# Reading the interface between a minibinder and a CENP-V/GFA domain

The starting design was a helical, 93-residue minibinder modelled against a CENP-V/GFA domain-containing protein.

Target sequence: MSDFQTETTPTARKQHKCCECYGVIGPGQKYQLITGSWDGDMDTFKTCIPCVEARTWATAQPEWGGDGEHLYYFGRLDVDLADLAPEIRSQDGRRFHAYRLQALMSRRRNAGRASRAAA

Starting binder: GLEERIRRAEAELELMRRVLERLRMPPEIKRAIREEIAELQERLRERLEAVRAGADMAEEAERLAEVRRGIRELRKQMQRESPAAMYLFARLQ

Predicted structure:
Amino acid sequence: MSDFQTETTPTARKQHKCCECYGVIGPGQKYQLITGSWDGDMDTFKTCIPCVEARTWATAQPEWGGDGEHLYYFGRLDVDLADLAPEIRSQDGRRFHAYRLQALMSRRRNAGRASRAAA
Amino acid sequence: GLEERIRRAEAELELMRRVLERLRMPPEIKRAIREEIAELQERLRERLEAVRAGADMAEEAERLAEVRRGIRELRKQMQRESPAAMYLFARLQ
């Protein structure tokens, strides 16, 4: 019983960086905060709401192969979407949705990079 | 392309191997998972060789999808054995 985590959805009081897209979580925006313990070490992971929604969608797809669990690793959403999209063979729009989610993550990443460079 | 996707999967498995060695779990379970990682790495090597040799792209895409599903299942097993796995990728990147 050495590992645990807690999850909250606070409103940002200052600027934070999303652990999945590296975009800006600005003051006044809600975000997912997960605090966990591993081998006595504490870590926190902050995820913007759009990436939380994207992760939830991705892990729910049949092609993901989950058994109803939202199995994922922090920091891997972009890679996971890139691997999932080509496996969606149906013509129901889900493949395009996965590509759109990747594009939106990239847009937020680029905007965040530009914002931090200007500071 | 398909070759780039295979290389990304290879990088994922190598990172999983590094994460595995840092996770706390019974040694016999860790050994079993290590062996599964090695098996998946060999399957990816075979897929890369096949793609480079001009194998049918649709068939190789299906075979890669099977390997990718195996990778996801193994990540699930690692996470169930040691929940810290979900955090450790971010630490070791």

Most contact came from the binder's third and fourth helices. Helix 3 offered arginines to acidic target residues, including D83 and E87. Helix 4 lay across the target's aromatic W38, F45, Y73 and F74, while E12 on helix 1 paired with target R76.

All structures and binding outcomes here were computational estimates, and none was measured. Each design was compared with the working design, meaning the best so far. Substitutions always refer to the binder.

## The acidic patches and the aromatic loop

The first design, R68F/R80V, replaced arginines that formed salt bridges, R68 with target D83 and R80 with target D67 and E69. It was predicted to bind far less avidly than the start. No reliable pose emerged. Hydrophobic side chains cannot pair with carboxylates, a likely cause, though either substitution could have been responsible.

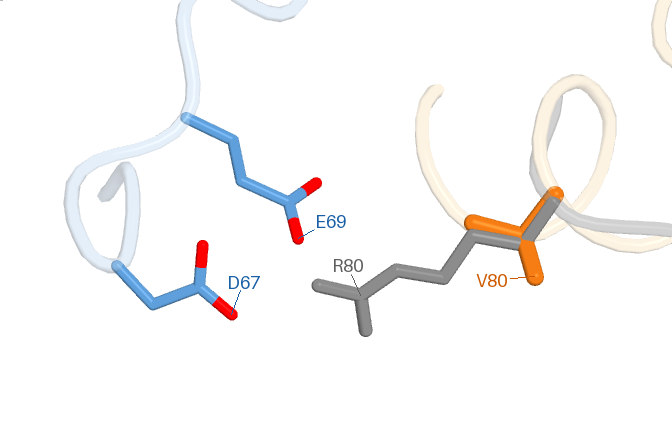
R80V laid onto the starting pose near target D67 and E69, with the old side chain gray, the new one orange and target residues blue. Dashes in these pictures mark polar contacts in a single prediction; a bond that most other predictions lack is treated as absent in the text.

M86R changed a methionine that rested on the target's Y72, Y73 and F74 loop. The computed result was a probable wash, so methionine stayed. Arginine kept a backbone hydrogen bond with target F74 and added a hydrogen bond to Q5, but left Y73, perhaps an even trade.

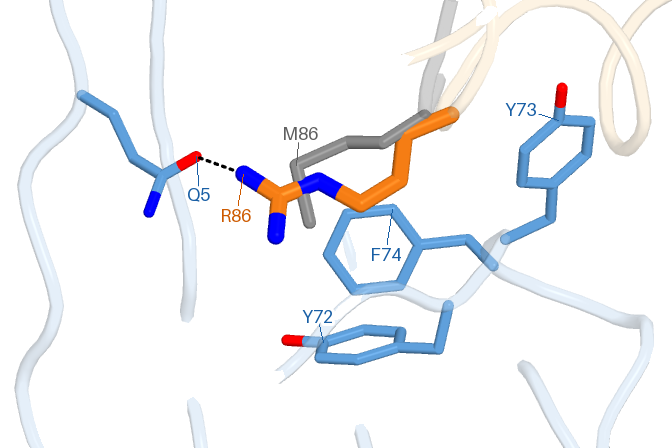
M86R with target Q5, Y72, Y73 and F74.

R24E/A65I altered a loop arginine paired with target D39 and a helix 3 alanine that only grazed target E87. The predicted call was enhanced binding, and this became the working design. E24 had no lasting contact, while I65 packed against target P86 and E87. The larger hydrophobic side chain plausibly filled spare room, although neither substitution was tested alone.

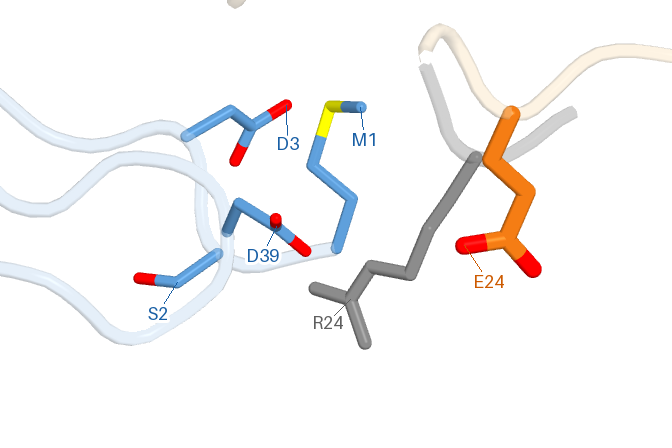
R24E with target M1, S2, D3 and D39.

## Helix 3 and the binder's tail

I65V/R72K shortened that isoleucine and replaced R72, which bonded to the backbone of target E63 and W64, lay against W64 and paired with E87. In the prediction, it performed far worse than the working design, and its placement was uncertain. Lysine keeps the charge but lacks arginine's flat, multi-donor tip, which may have mattered alongside valine's shorter reach.

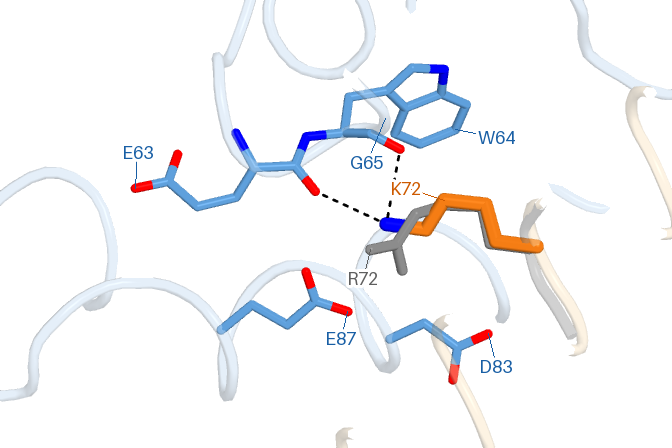
R72K with target E63, W64, G65, D83 and E87.

Q93W replaced the binder's last residue, which hydrogen-bonded to target R76. I'd call it a clear loser for predicted binding. Tryptophan packed on R76 without that bond, and binder R80 slipped off target L71. A bulky ring seemed a poor exchange for a polar amide here.

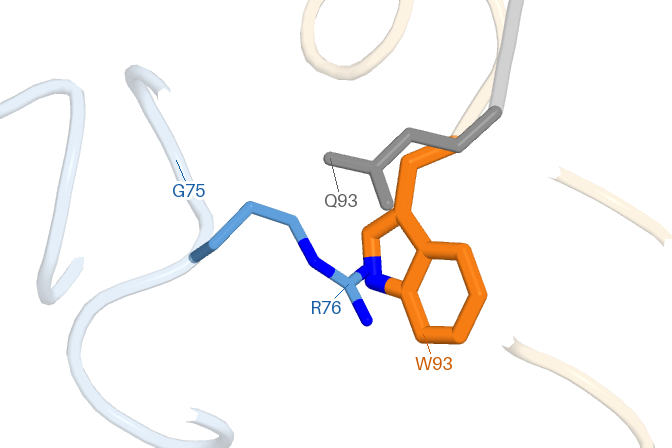
Q93W with target G75 and R76.

R72Q/F89Y changed R72, with its links to target E63, W64 and E87, and a phenylalanine lying on target Y73 and R76. The takeaway was that predicted binding deteriorated sharply, with no dependable pose. Glutamine cannot form a salt bridge with E87, but the added tyrosine hydroxyl could also have contributed.

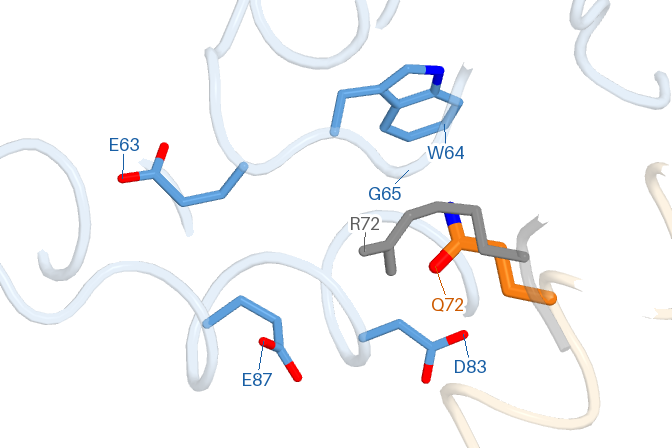
R72Q with target E63, W64, G65, D83 and E87.

E62L/R68M replaced the partners of target R89 and D83, respectively. This binder was expected to bind less avidly than the working design. L62 lost touch with the target, and M68 still packed on D83 but without a charge. The missing salt bridges were the likely cost.

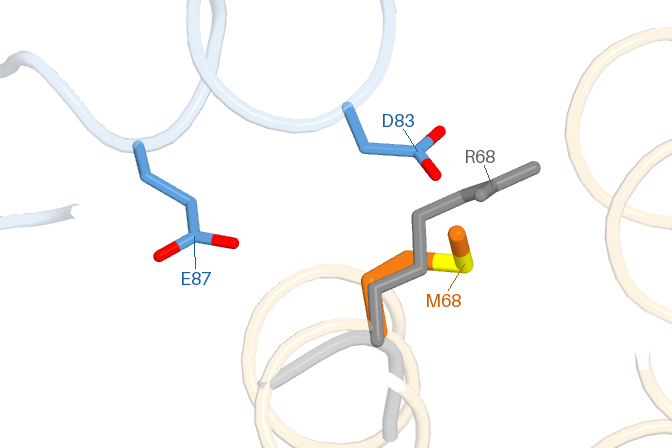
R68M with target D83 and E87.

## Around target L71 to R76

L15F/F89Y enlarged a leucine that brushed target R76 and the phenylalanine on target Y73 and R76. Modelling indicated a probable large impairment. F15 made no stable contact. Y89 kept its packing and added a hydrogen bond to R76, but binder R80 and A85 came away from target L71 and Y73. The new bond apparently could not offset disruption elsewhere.

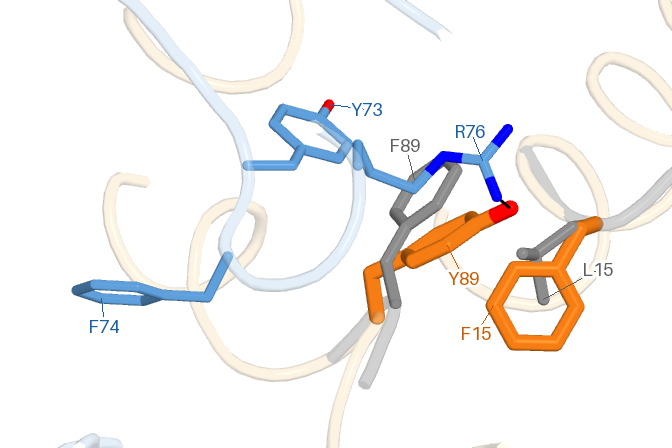
F89Y and L15F with target Y73, F74 and R76.

R75M/Q79I changed neighbours on helix 3. R75 touched target Y73 and paired with D80, but sat close to the positive R76. Q79 lay on target L71 and Y73 and bonded to the Y72 backbone. The predicted call was stronger binding, and the pair was carried forward. M75 packed on target Y72, Y73 and R76, and I79 on L71 and Y72. Greasy side chains on this largely hydrophobic surface, with the repulsion at position 75 removed, probably outweighed the lost polar bonds.

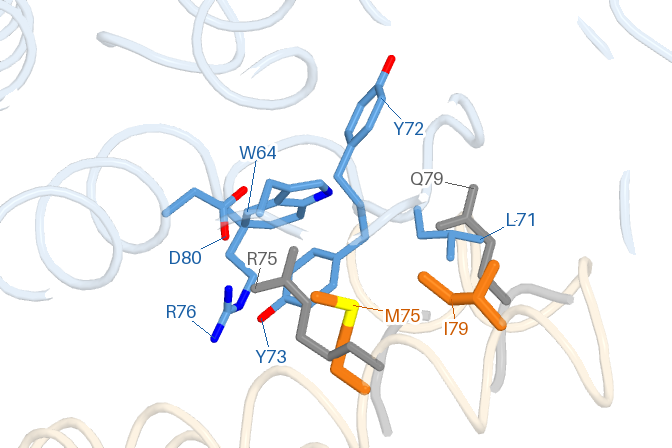
R75M and Q79I with target W64, L71, Y72, Y73, R76 and D80.

M86R then returned, in a working design where methionine touched only target Y72. This variant performed better in the prediction and was kept. Arginine hydrogen-bonded to target Q5, Y72 and the backbone of H70 and Y72, while packing on Y72 and F74. With less methionine packing to give up, the earlier even trade had apparently become a gain. A substitution's value can depend on its neighbours.

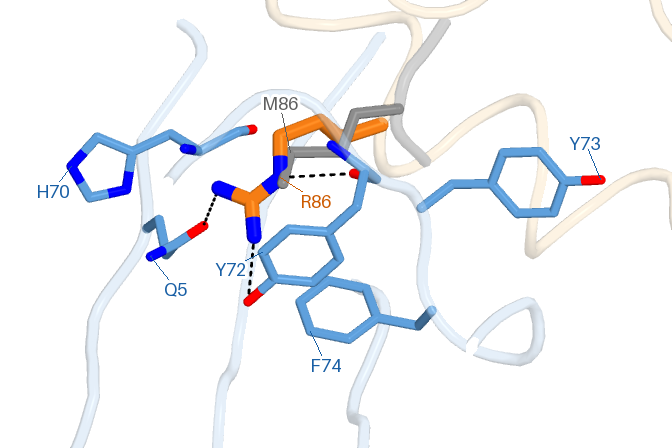
M86R with target Q5, H70, Y72, Y73 and F74.

E12I/R22Y replaced a glutamate bonded to target Y73 and R76, and an arginine at the fringe of target W38. I'd call the pair a heavy loser for modelled binding. I12 only skimmed R76, and Y22 found no steady partner. Losing the glutamate's salt bridge and hydrogen bond was the likeliest explanation.

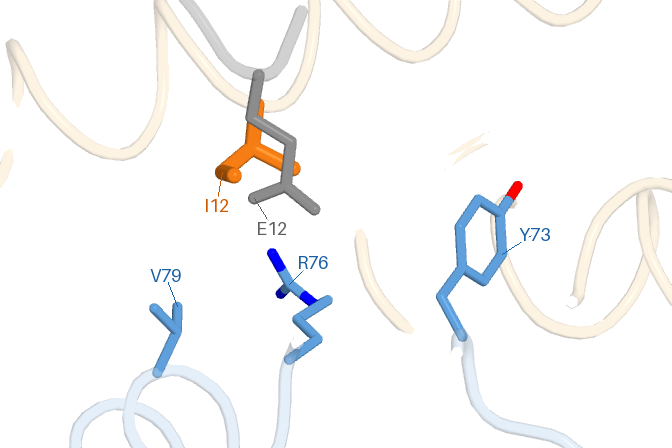
E12I with target Y73, R76 and V79.

R68H/Q93I changed the arginine paired with target D83 and the terminal glutamine, now bonded to the target F74 backbone. The computed takeaway was a steep drop in binding. Histidine, shorter and mostly neutral, touched D83 without a salt bridge, and I93 lost contact. Both losses probably counted, even though R68 had sat near the like-charged target R76.

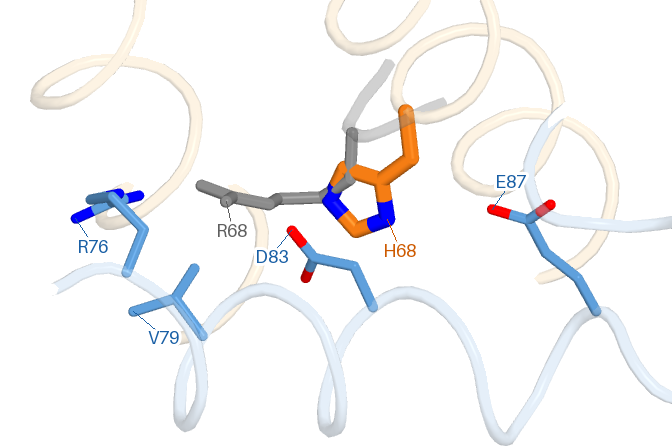
R68H with target R76, V79, D83 and E87.

## The aromatic face and its rim

R22A/R86S trimmed the arginine near target W38 and the one bonded to target Q5, H70 and Y72. This binder was predicted to bind less avidly than the working design. A22 made no lasting contact. S86 touched target Y73 and F74 but seemed too short to maintain arginine's hydrogen bonds.

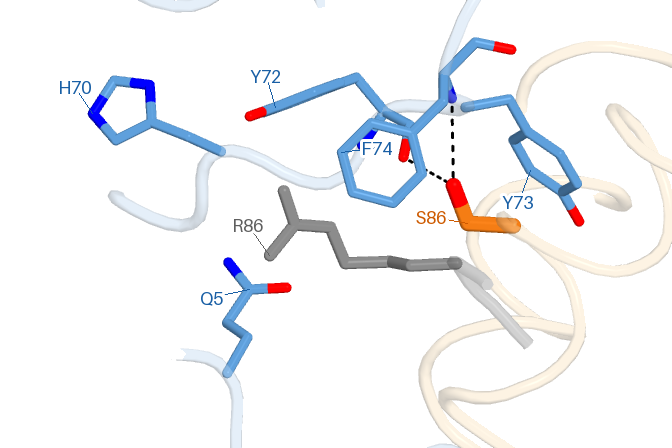
R86S with target Q5, H70, Y72, Y73 and F74.

I79S replaced the isoleucine covering target L71 and Y72. The model pointed to a probable impairment. Serine touched target Y73 instead, and binder M75 also left Y72. Made alone, this substitution suggested that hydrophobic bulk at position 79 helped seat helix 3.

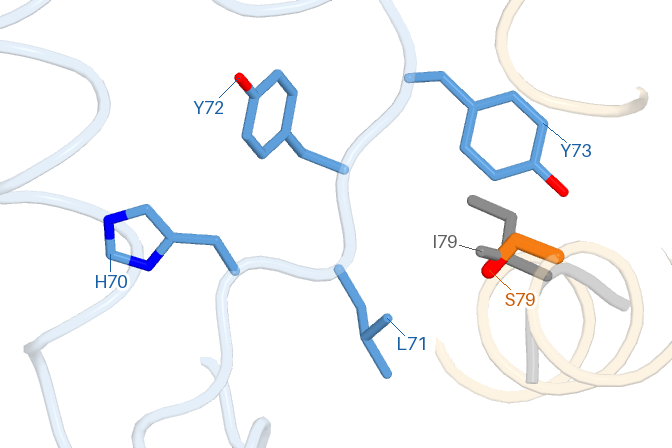
I79S with target H70, L71, Y72 and Y73.

R22E reversed the charge of a residue that scarcely reached target W38. The predicted call was reduced binding. E22 had no steady contact, while binder E12 lost its bond to target Y73 and M75 left R76. Repulsion from target D39 was conceivable, but direct contacts did not explain the result.

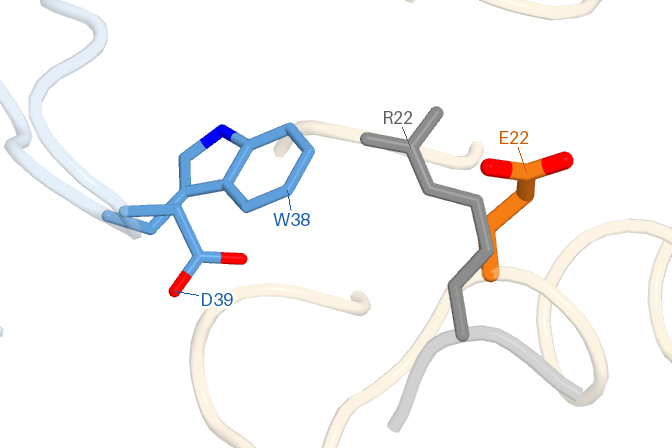
R22E with target W38 and D39.

R72Y/R86W put rings in place of the arginines engaging target E63, W64 and E87, and target Q5, H70, Y72 and F74. Its computed performance fell far below the working design's, with no trustworthy pose. Rigid, uncharged rings probably could not reproduce either arginine's polar network.

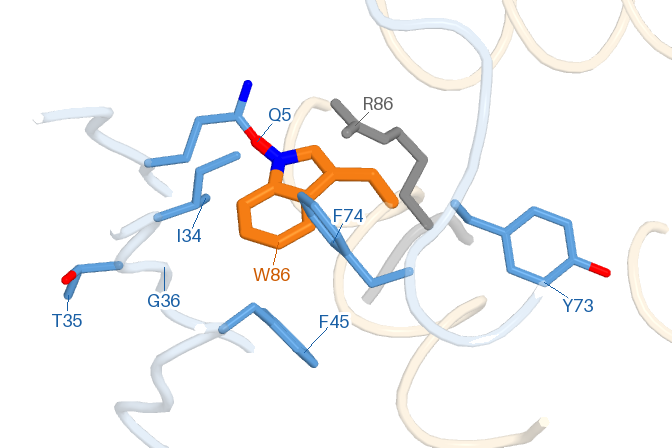
R86W with target Q5, I34, T35, G36, F45, Y73 and F74.

## The whole interface

The best design carried R24E/A65I/R75M/Q79I/M86R. It was predicted to bind far better than the start, with a confidently modelled interface.

Final binder: GLEERIRRAEAELELMRRVLERLEMPPEIKRAIREEIAELQERLRERLEAVRAGADMAEEAERLIEVRRGIRELMKQMIRESPAARYLFARLQ

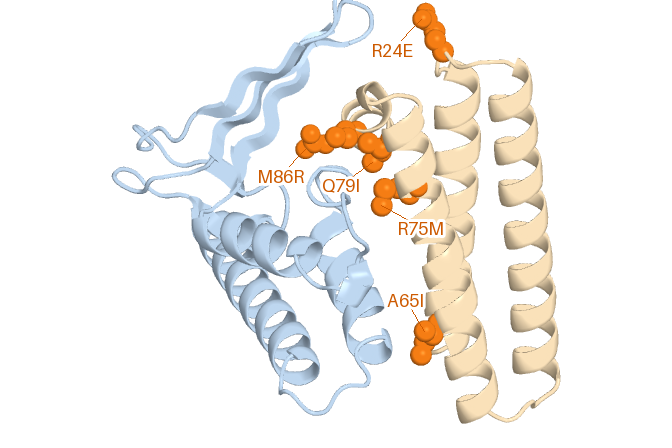
The final complex, with the target pale blue, the binder pale orange and side chains differing from the start as orange spheres.

The predictions favored a hydrophobic centre: binder M75 and I79 over target L71 to Y73, with Y87, L88, F89 and A90 covering the target's aromatic face. Isoleucine at 65 suited target P86, though it was only changed in pairs, as was position 75.

Around that centre, they favored matched charges, with binder R68 and R72 facing target D83 and E87, and E12 and E62 facing target R76 and R89. Evidence for these also came from paired substitutions. Arginine suited position 86 once M75 and I79 were present, and glutamine suited 93.

The predictions argued against serine at 79, tryptophan at 93 and glutamate at 22, each tested alone. Less certainly, they disfavored tyrosine at 89 and swapping the charged residues at 12, 62, 68 or 72, even for a lookalike such as lysine at 72.